# Editing a minibinder against serine acetyltransferase

The starting design is a 73-residue minibinder that lays two helices and a pair of strands against a mostly helical patch of bacterial serine acetyltransferase. All structures and binding outcomes here come from computational prediction, not measurement.

Target: MEIPHDSPTQMSATTPDWSREEVTSFWQPSRQLLKTIRGYQKHVKRGGALSMLRRRLCVLEHRFWSVVTGADIPLTCNIGGGLLMPHPNGIVIHPDAIIGVNCLLFQQVTIGTHRGGGVPVLEGHVDVGAGAKILGAVTIPAHSEISANSVVTSWPPRK

Starting design: RRRRFRFPGGEFELDDDEYELFRQIIEEESKDDPSSALRYFFILQFFGDENDPDLIDLQLHAFSIFLRLAAAA

The predicted pose of the binder on its target:
């Protein structure tokens, strides 16, 4: 069986590339912030003193890196593996939003609700340009690019 | 006795047994990586009251882990 003519060279929309989140040096604030979110969610359990103390450490780390990054990303966000945030300042994500695997979010991106209600879903490998606002009950399909400073409340976007 | 740790957006209290467990968790999360230990030192300093002996103890604990790991390299 021959290989398809158009071999894929782009990022997967279904298989997370966890190496994109790996902290490889101290001063990687975006990766440090995301590590705290992953750690918090790993230890969400009732009862044991160990789980509670591990979560408290994650909360402390999350507050520190939130201040450093200027990002507002709740500990409870549903974020697929492999998220990249090269410039995390001003990123705001609603706690009920769903972010697929291997997404890329630039600075000043808002993923939130508006007066119509609902929260966005980003499928895998969605690249969101700086300053874009994705608002309300909209699903952004896999492999989409969202232009910088655009306001997206429906898909496909209006002119 | 009860040790209180304040930070922007909250606080929590630990008794002596919880405090010792917290120190052990910091060591566990820092193992095999000197930069992880240094991270905890800076985080504790960022939130810290430098006259708080419990905070100083945690900072020294994190720094001693860093020194031990760096010396082993």

The binder's first helix covers target Leu50, Leu53 and Leu57, its second lies along Leu60, Glu61 and Phe64, and its strands meet Arg56 and Leu60. Edited positions always belong to the binder.

## 1. E18M+L21Q+F22Y

Glu18 grazes target Met52 and Leu53, Leu21 contacts Ala49, Leu50 and Leu53, and Phe22 rests on Leu53 and Leu57. The variant is predicted to bind far worse than the starting design. No reliable pose emerges, perhaps because the new amide and hydroxyl suit this nonpolar surface poorly.

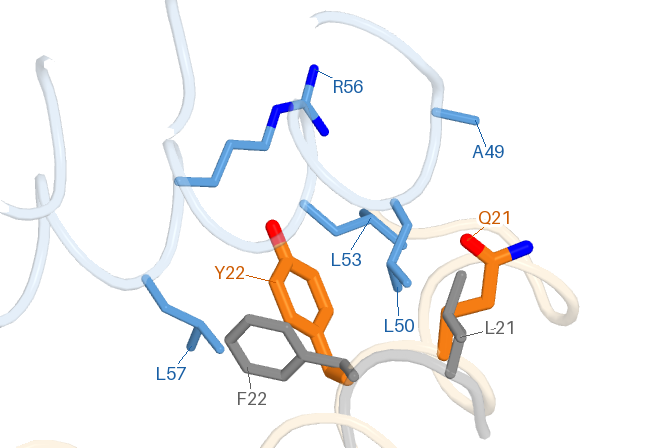
F22Y and L21Q near target Leu50, Leu53 and Leu57, with old side chains gray, new ones orange and target residues blue. Each close-up shows one of several predicted models, with close polar atoms joined by dashes; the text goes by what most predictions agree on, which may be fewer bonds.

## 2. Y40W

Tyr40 lies against target Leu57 and Glu61, hydrogen bonding to the latter. If you make Y40W, predicted binding goes up. Trp40 keeps both neighbors without the hydrogen bond, so its broader ring probably matters more than that bond. Binder Glu18 also gains a salt bridge to target Arg56. This variant becomes the running best.

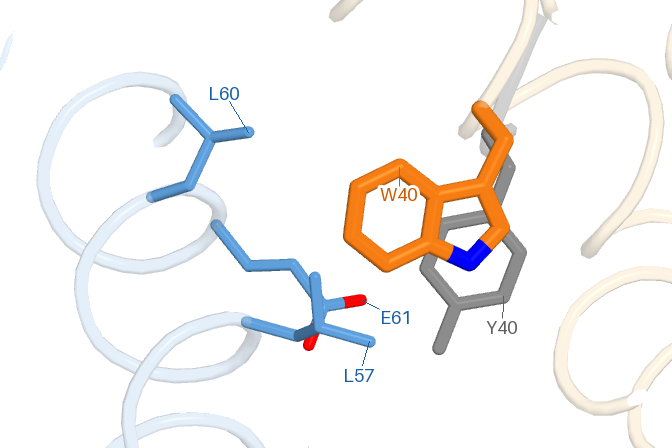
Y40W beside target Leu57, Leu60 and Glu61.

## 3. G9A+I43L

Gly9, in a loop, makes a backbone hydrogen bond to target Arg63, while Ile43 contacts Leu60, Glu61 and Phe64. The edits sharply reduce modelled binding. Ala9 touches Arg63 without the hydrogen bond, and Leu43 loses Leu60. Lost loop flexibility or altered side-chain branching could be responsible.

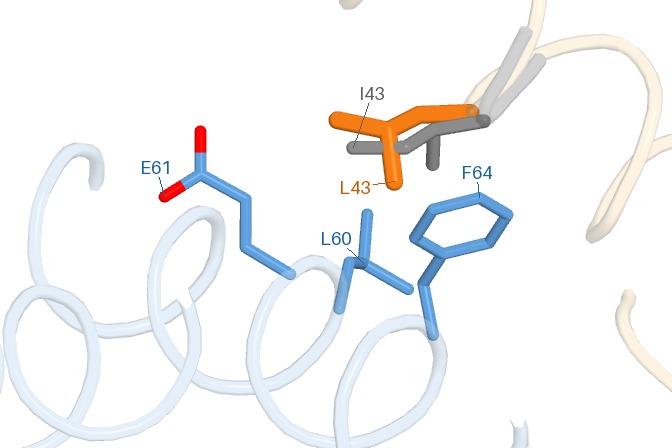
I43L among target Leu60, Glu61 and Phe64.

## 4. R39E+F42L

Arg39 forms a salt bridge with target Glu61 and touches Trp65, but sits near the like-charged Lys35. Phe42 rests on target Phe26. Predicted binding worsens greatly, and no dependable pose is found. Glu39 might repel Glu61, while Leu42 gives up an aromatic pairing.

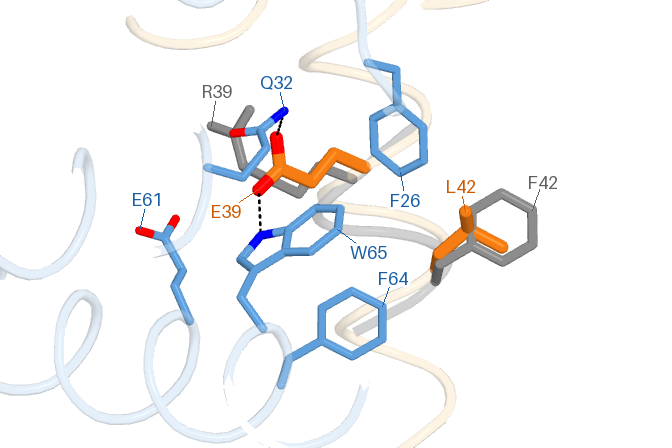
R39E and F42L near target Phe26, Glu61 and Trp65.

## 5. L21M+F46Q

Leu21 contacts target Leu50 and Leu53, and Phe46 covers Phe64 and Val67. The variant's computed affinity comes out far behind the running best. Its placement is uncertain. A polar glutamine may suit those nonpolar partners poorly, though the more flexible Met21 could also contribute.

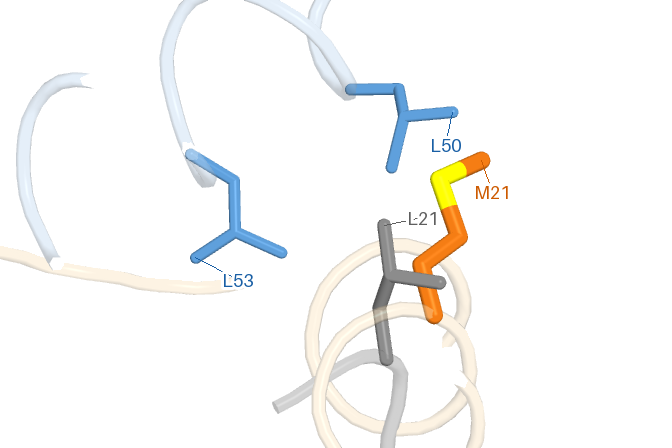
L21M beside target Leu50 and Leu53.

## 6. E13Q+F22I+I43L

Glu13 makes a backbone hydrogen bond to target Arg56, Phe22 touches Leu57, and Ile43 meets Leu60, Glu61 and Phe64. With these edits, binding is expected to be much weaker than for the running best. Gln13 keeps the bond and Ile22 adds Leu53, but Leu43 loses Phe64, and binder Ile25 leaves Leu53 and Leu57. Both helices appear to seat less well.

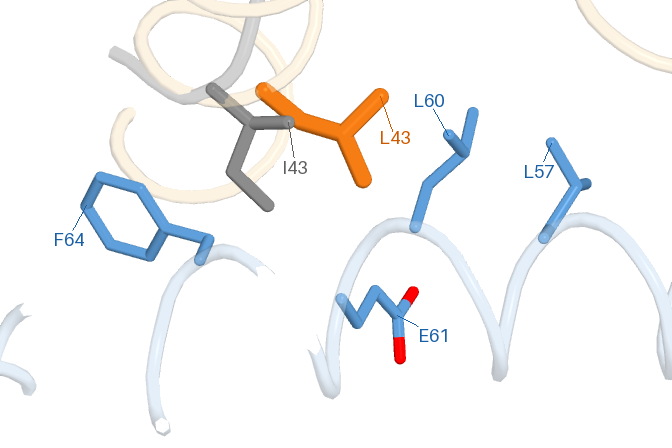
I43L with target Leu57, Leu60, Glu61 and Phe64.

## 7. E29D+F47I

Glu29 forms a salt bridge with target Arg54 but lies near the negative Glu61. Phe47 spans target Leu60, Arg63 and Phe64. The variant is predicted to bind better. The shorter Asp29 keeps the bridge while clearing Glu61. Ile47 retains only Leu60, and binder Phe46 picks up Arg63. Neither edit can be credited alone, and both are carried forward.

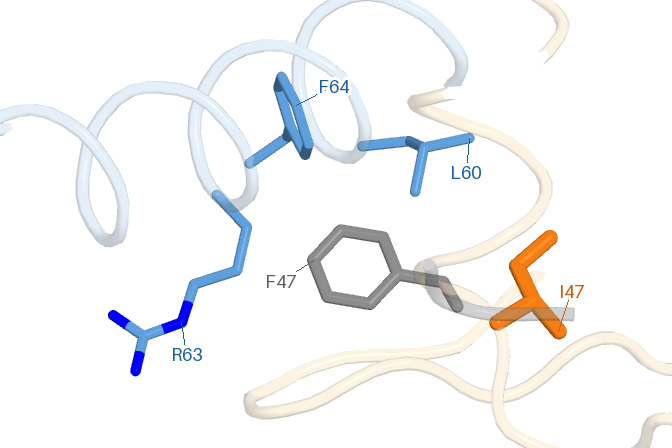
F47I near target Leu60, Arg63 and Phe64.

## 8. D29T+F46Y

Asp29 pairs with target Arg54, and Phe46 now contacts Arg63, Phe64 and Val67. If you make these edits, predicted binding drops steeply. The variant has no trustworthy pose. Threonine cannot form a salt bridge, and tyrosine may bring a hydroxyl into a tight spot.

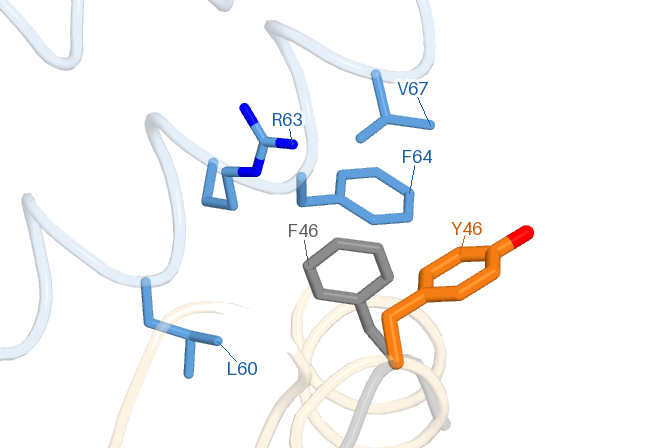
F46Y, overlaid on the earlier design's pose, near target Arg63, Phe64 and Val67.

## 9. L21I+F42L+I43L

Leu21 touches target Leu50 and Leu53, Phe42 touches Phe26, and Ile43 touches Leu60, Glu61 and Phe64. Together the edits greatly reduce modelled binding, leaving no convincing pose. All three positions stay hydrophobic, which suggests that side-chain shape matters too.

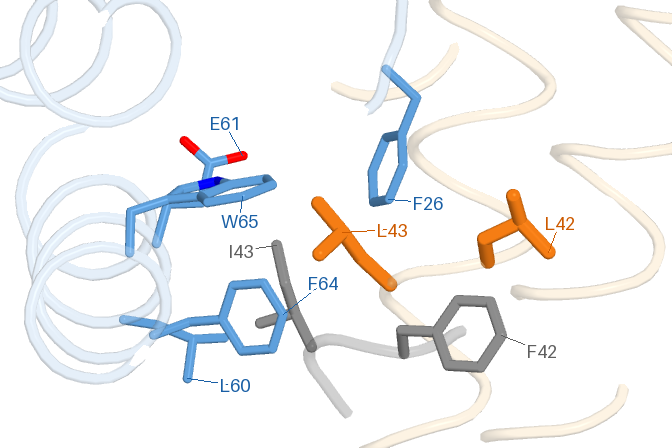
I43L and F42L near target Phe26, Leu60, Glu61 and Phe64.

## 10. I43L+F46V

Ile43 sits on target Leu60, Glu61 and Phe64, and Phe46 on Arg63, Phe64 and Val67. Predicted binding worsens markedly. No pose is reliable enough to inspect, but Leu43 recurs from earlier setbacks, making it the likelier cause.

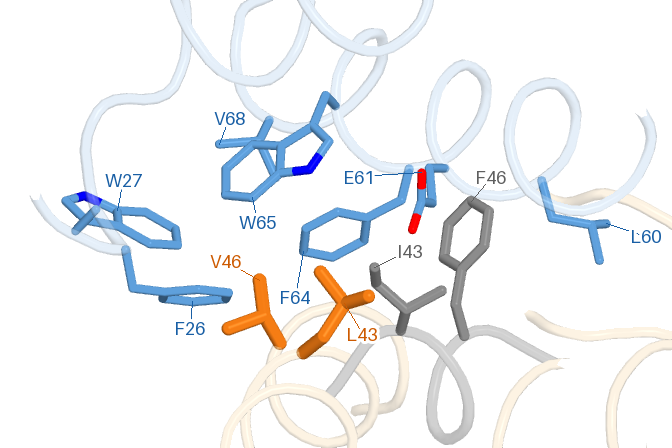
I43L and F46V near target Leu60, Glu61 and Phe64.

## 11. F12M+S35N+I47F

Phe12 contacts target Leu57 and Leu60, Ser35 only brushes Phe26, and Ile47 touches Leu60. The variant's computed affinity comes out ahead of the running best. Met12 lies on target Arg56 and Leu60, Asn35 reaches Ser25 and Phe26, and the restored Phe47 regains Arg63 and Phe64.

Elsewhere, binder Phe5 gains target Leu60, Pro8 gains Val67 and Phe42 gains Phe64, while Phe46 largely withdraws. Broader coverage plausibly explains the improvement, though no edit is isolated. All three are carried forward.

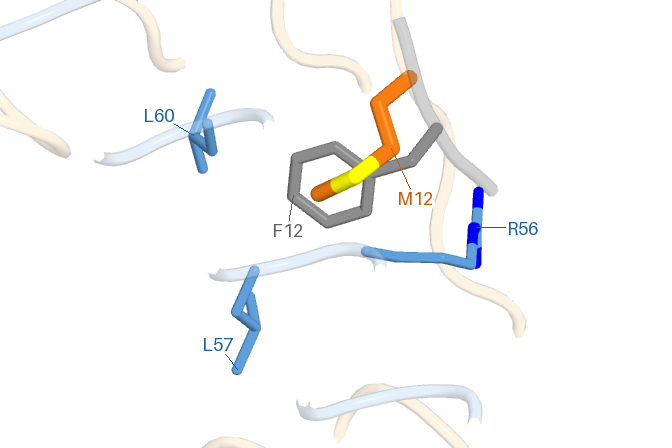
F12M beside target Arg56, Leu57 and Leu60.

## 12. D29E+F42V

Asp29 pairs with target Arg54, while Phe42 spans Phe26 and Phe64. With these edits, binding is expected to be far weaker than for the running best. Glu29 keeps the bridge but approaches Glu61. Val42 reaches both rings, presumably covering less of them, and binder Phe5 and Pro8 lose their contacts.

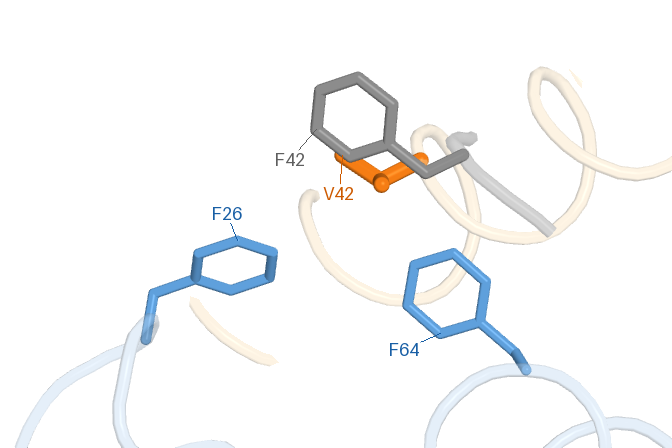
F42V with target Phe26 and Phe64.

## 13. N35D+Q45A+F46V

Asn35 contacts target Ser25 and Phe26, Gln45 has no consistent partner, and Phe46 now only skims Phe64. The variant is predicted to bind about as well as the running best. Asp35 trades Ser25 for a hydrogen bond to the Phe26 backbone. Ala45 and Val46 remain marginal, which probably explains their tolerance. The edits are not kept.

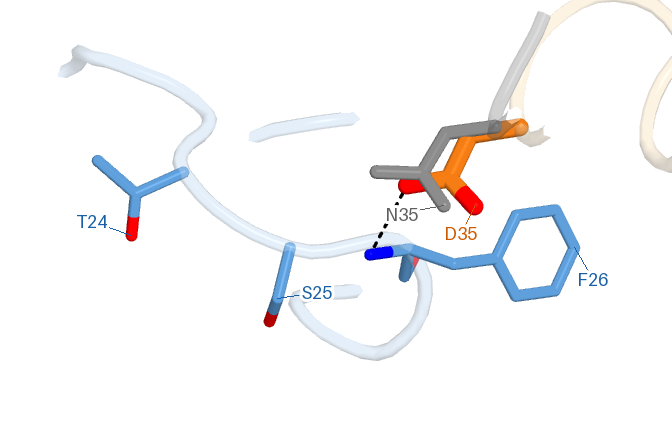
N35D beside target Thr24, Ser25 and Phe26.

## 14. D29E

Asp29 holds its salt bridge to target Arg54. If you make D29E alone, predicted binding stays about level. Glu29 makes only a glancing contact with Arg54, so the bridge seems to contribute little here. This points to F42V as the main liability in variant 12. Asp29 stays.

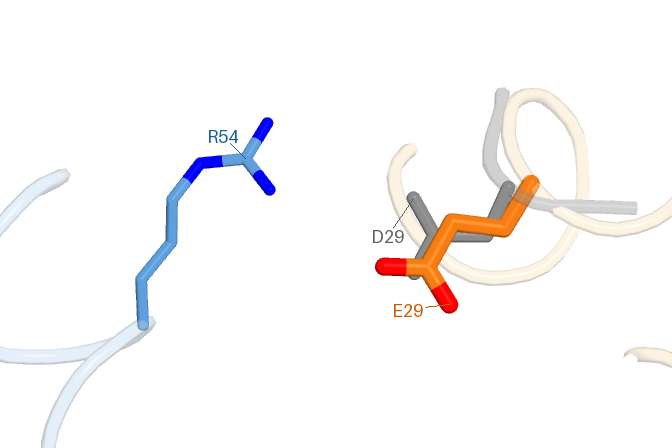
D29E beside target Arg54.

## 15. F5H+W40Y+Q45D

Phe5 rests on target Leu60, Trp40 covers Leu57 and Glu61, and Gln45 lacks a steady contact. These edits strongly reduce modelled binding. His5 loses Leu60, Tyr40 merely grazes Arg54, Leu57 and Glu61, and Asp45 stays unengaged. A new salt bridge from binder Glu11 to target Arg63 apparently cannot offset the lost packing.

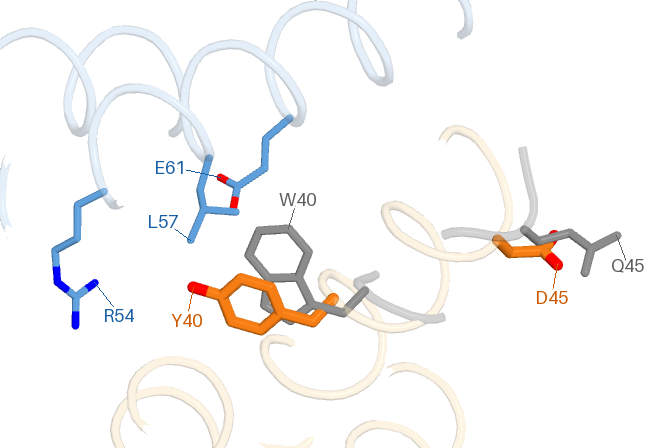
W40Y and Q45D, with target Arg54, Leu57 and Glu61.

## 16. W40Y+I43L

Trp40 contacts target Leu57 and Glu61, and Ile43 contacts Leu60, Glu61 and Phe64. Predicted binding worsens substantially. Leu43 keeps all three partners, so its contacts do not explain the drop. Tyr40 loses Leu57 and only brushes Arg54 and Glu61, consistent with this site preferring the larger ring.

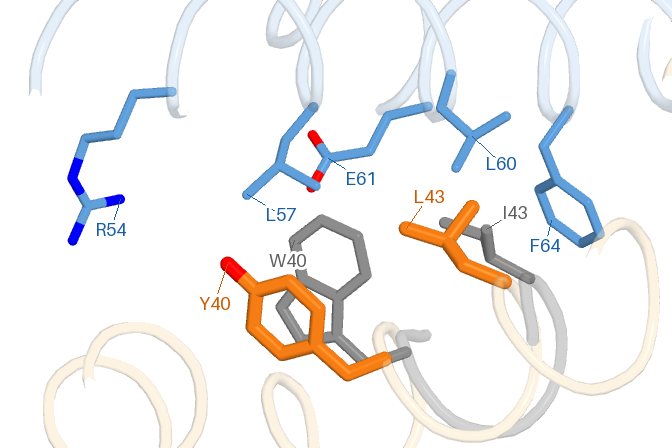
I43L and W40Y near target Leu57, Leu60, Glu61 and Phe64.

## What the target wants

The best design overall is variant 11, which differs from the start by F12M+E29D+S35N+Y40W. It has a confidently modelled interface and is predicted to bind far better than the starting design.

Final design: RRRRFRFPGGEMELDDDEYELFRQIIEEDSKDDPNSALRWFFILQFFGDENDPDLIDLQLHAFSIFLRLAAAA

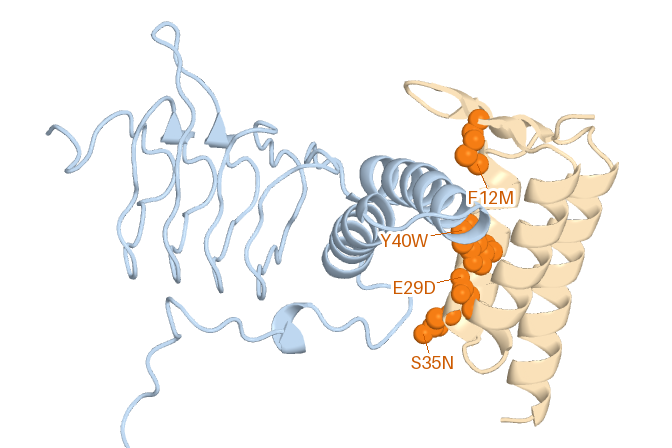
The final complex, with the target pale blue, the binder pale orange and side chains changed from the start as orange spheres.

The predictions favor closely fitted nonpolar side chains, especially on the binder's second helix. Trp40, over target Leu57 and Glu61, is the only improvement shown in isolation. Position 42 appears to need an aromatic ring against target Phe26 and Phe64. Position 43 favors isoleucine: every variant with leucine there fares far worse, although each carries other edits.

In the best design, binder Phe5, Phe7, Met12 and Phe47 surround target Leu60, while Leu21, Phe22 and Ile25 cover the stretch from Leu50 to Leu57. Binder Glu18, Asp29 and Arg39 complement target Arg56, Arg54 and Glu61, respectively. There is some latitude at position 29, where either acid serves, and apparently at 35, 45 and 46 in the final arrangement.

The predictions argue against shrinking the rings at 40 and 42 and, less directly, against putting polar groups on the target's leucines or an acid at 39. Even a swap between similar hydrophobic residues should not be assumed harmless.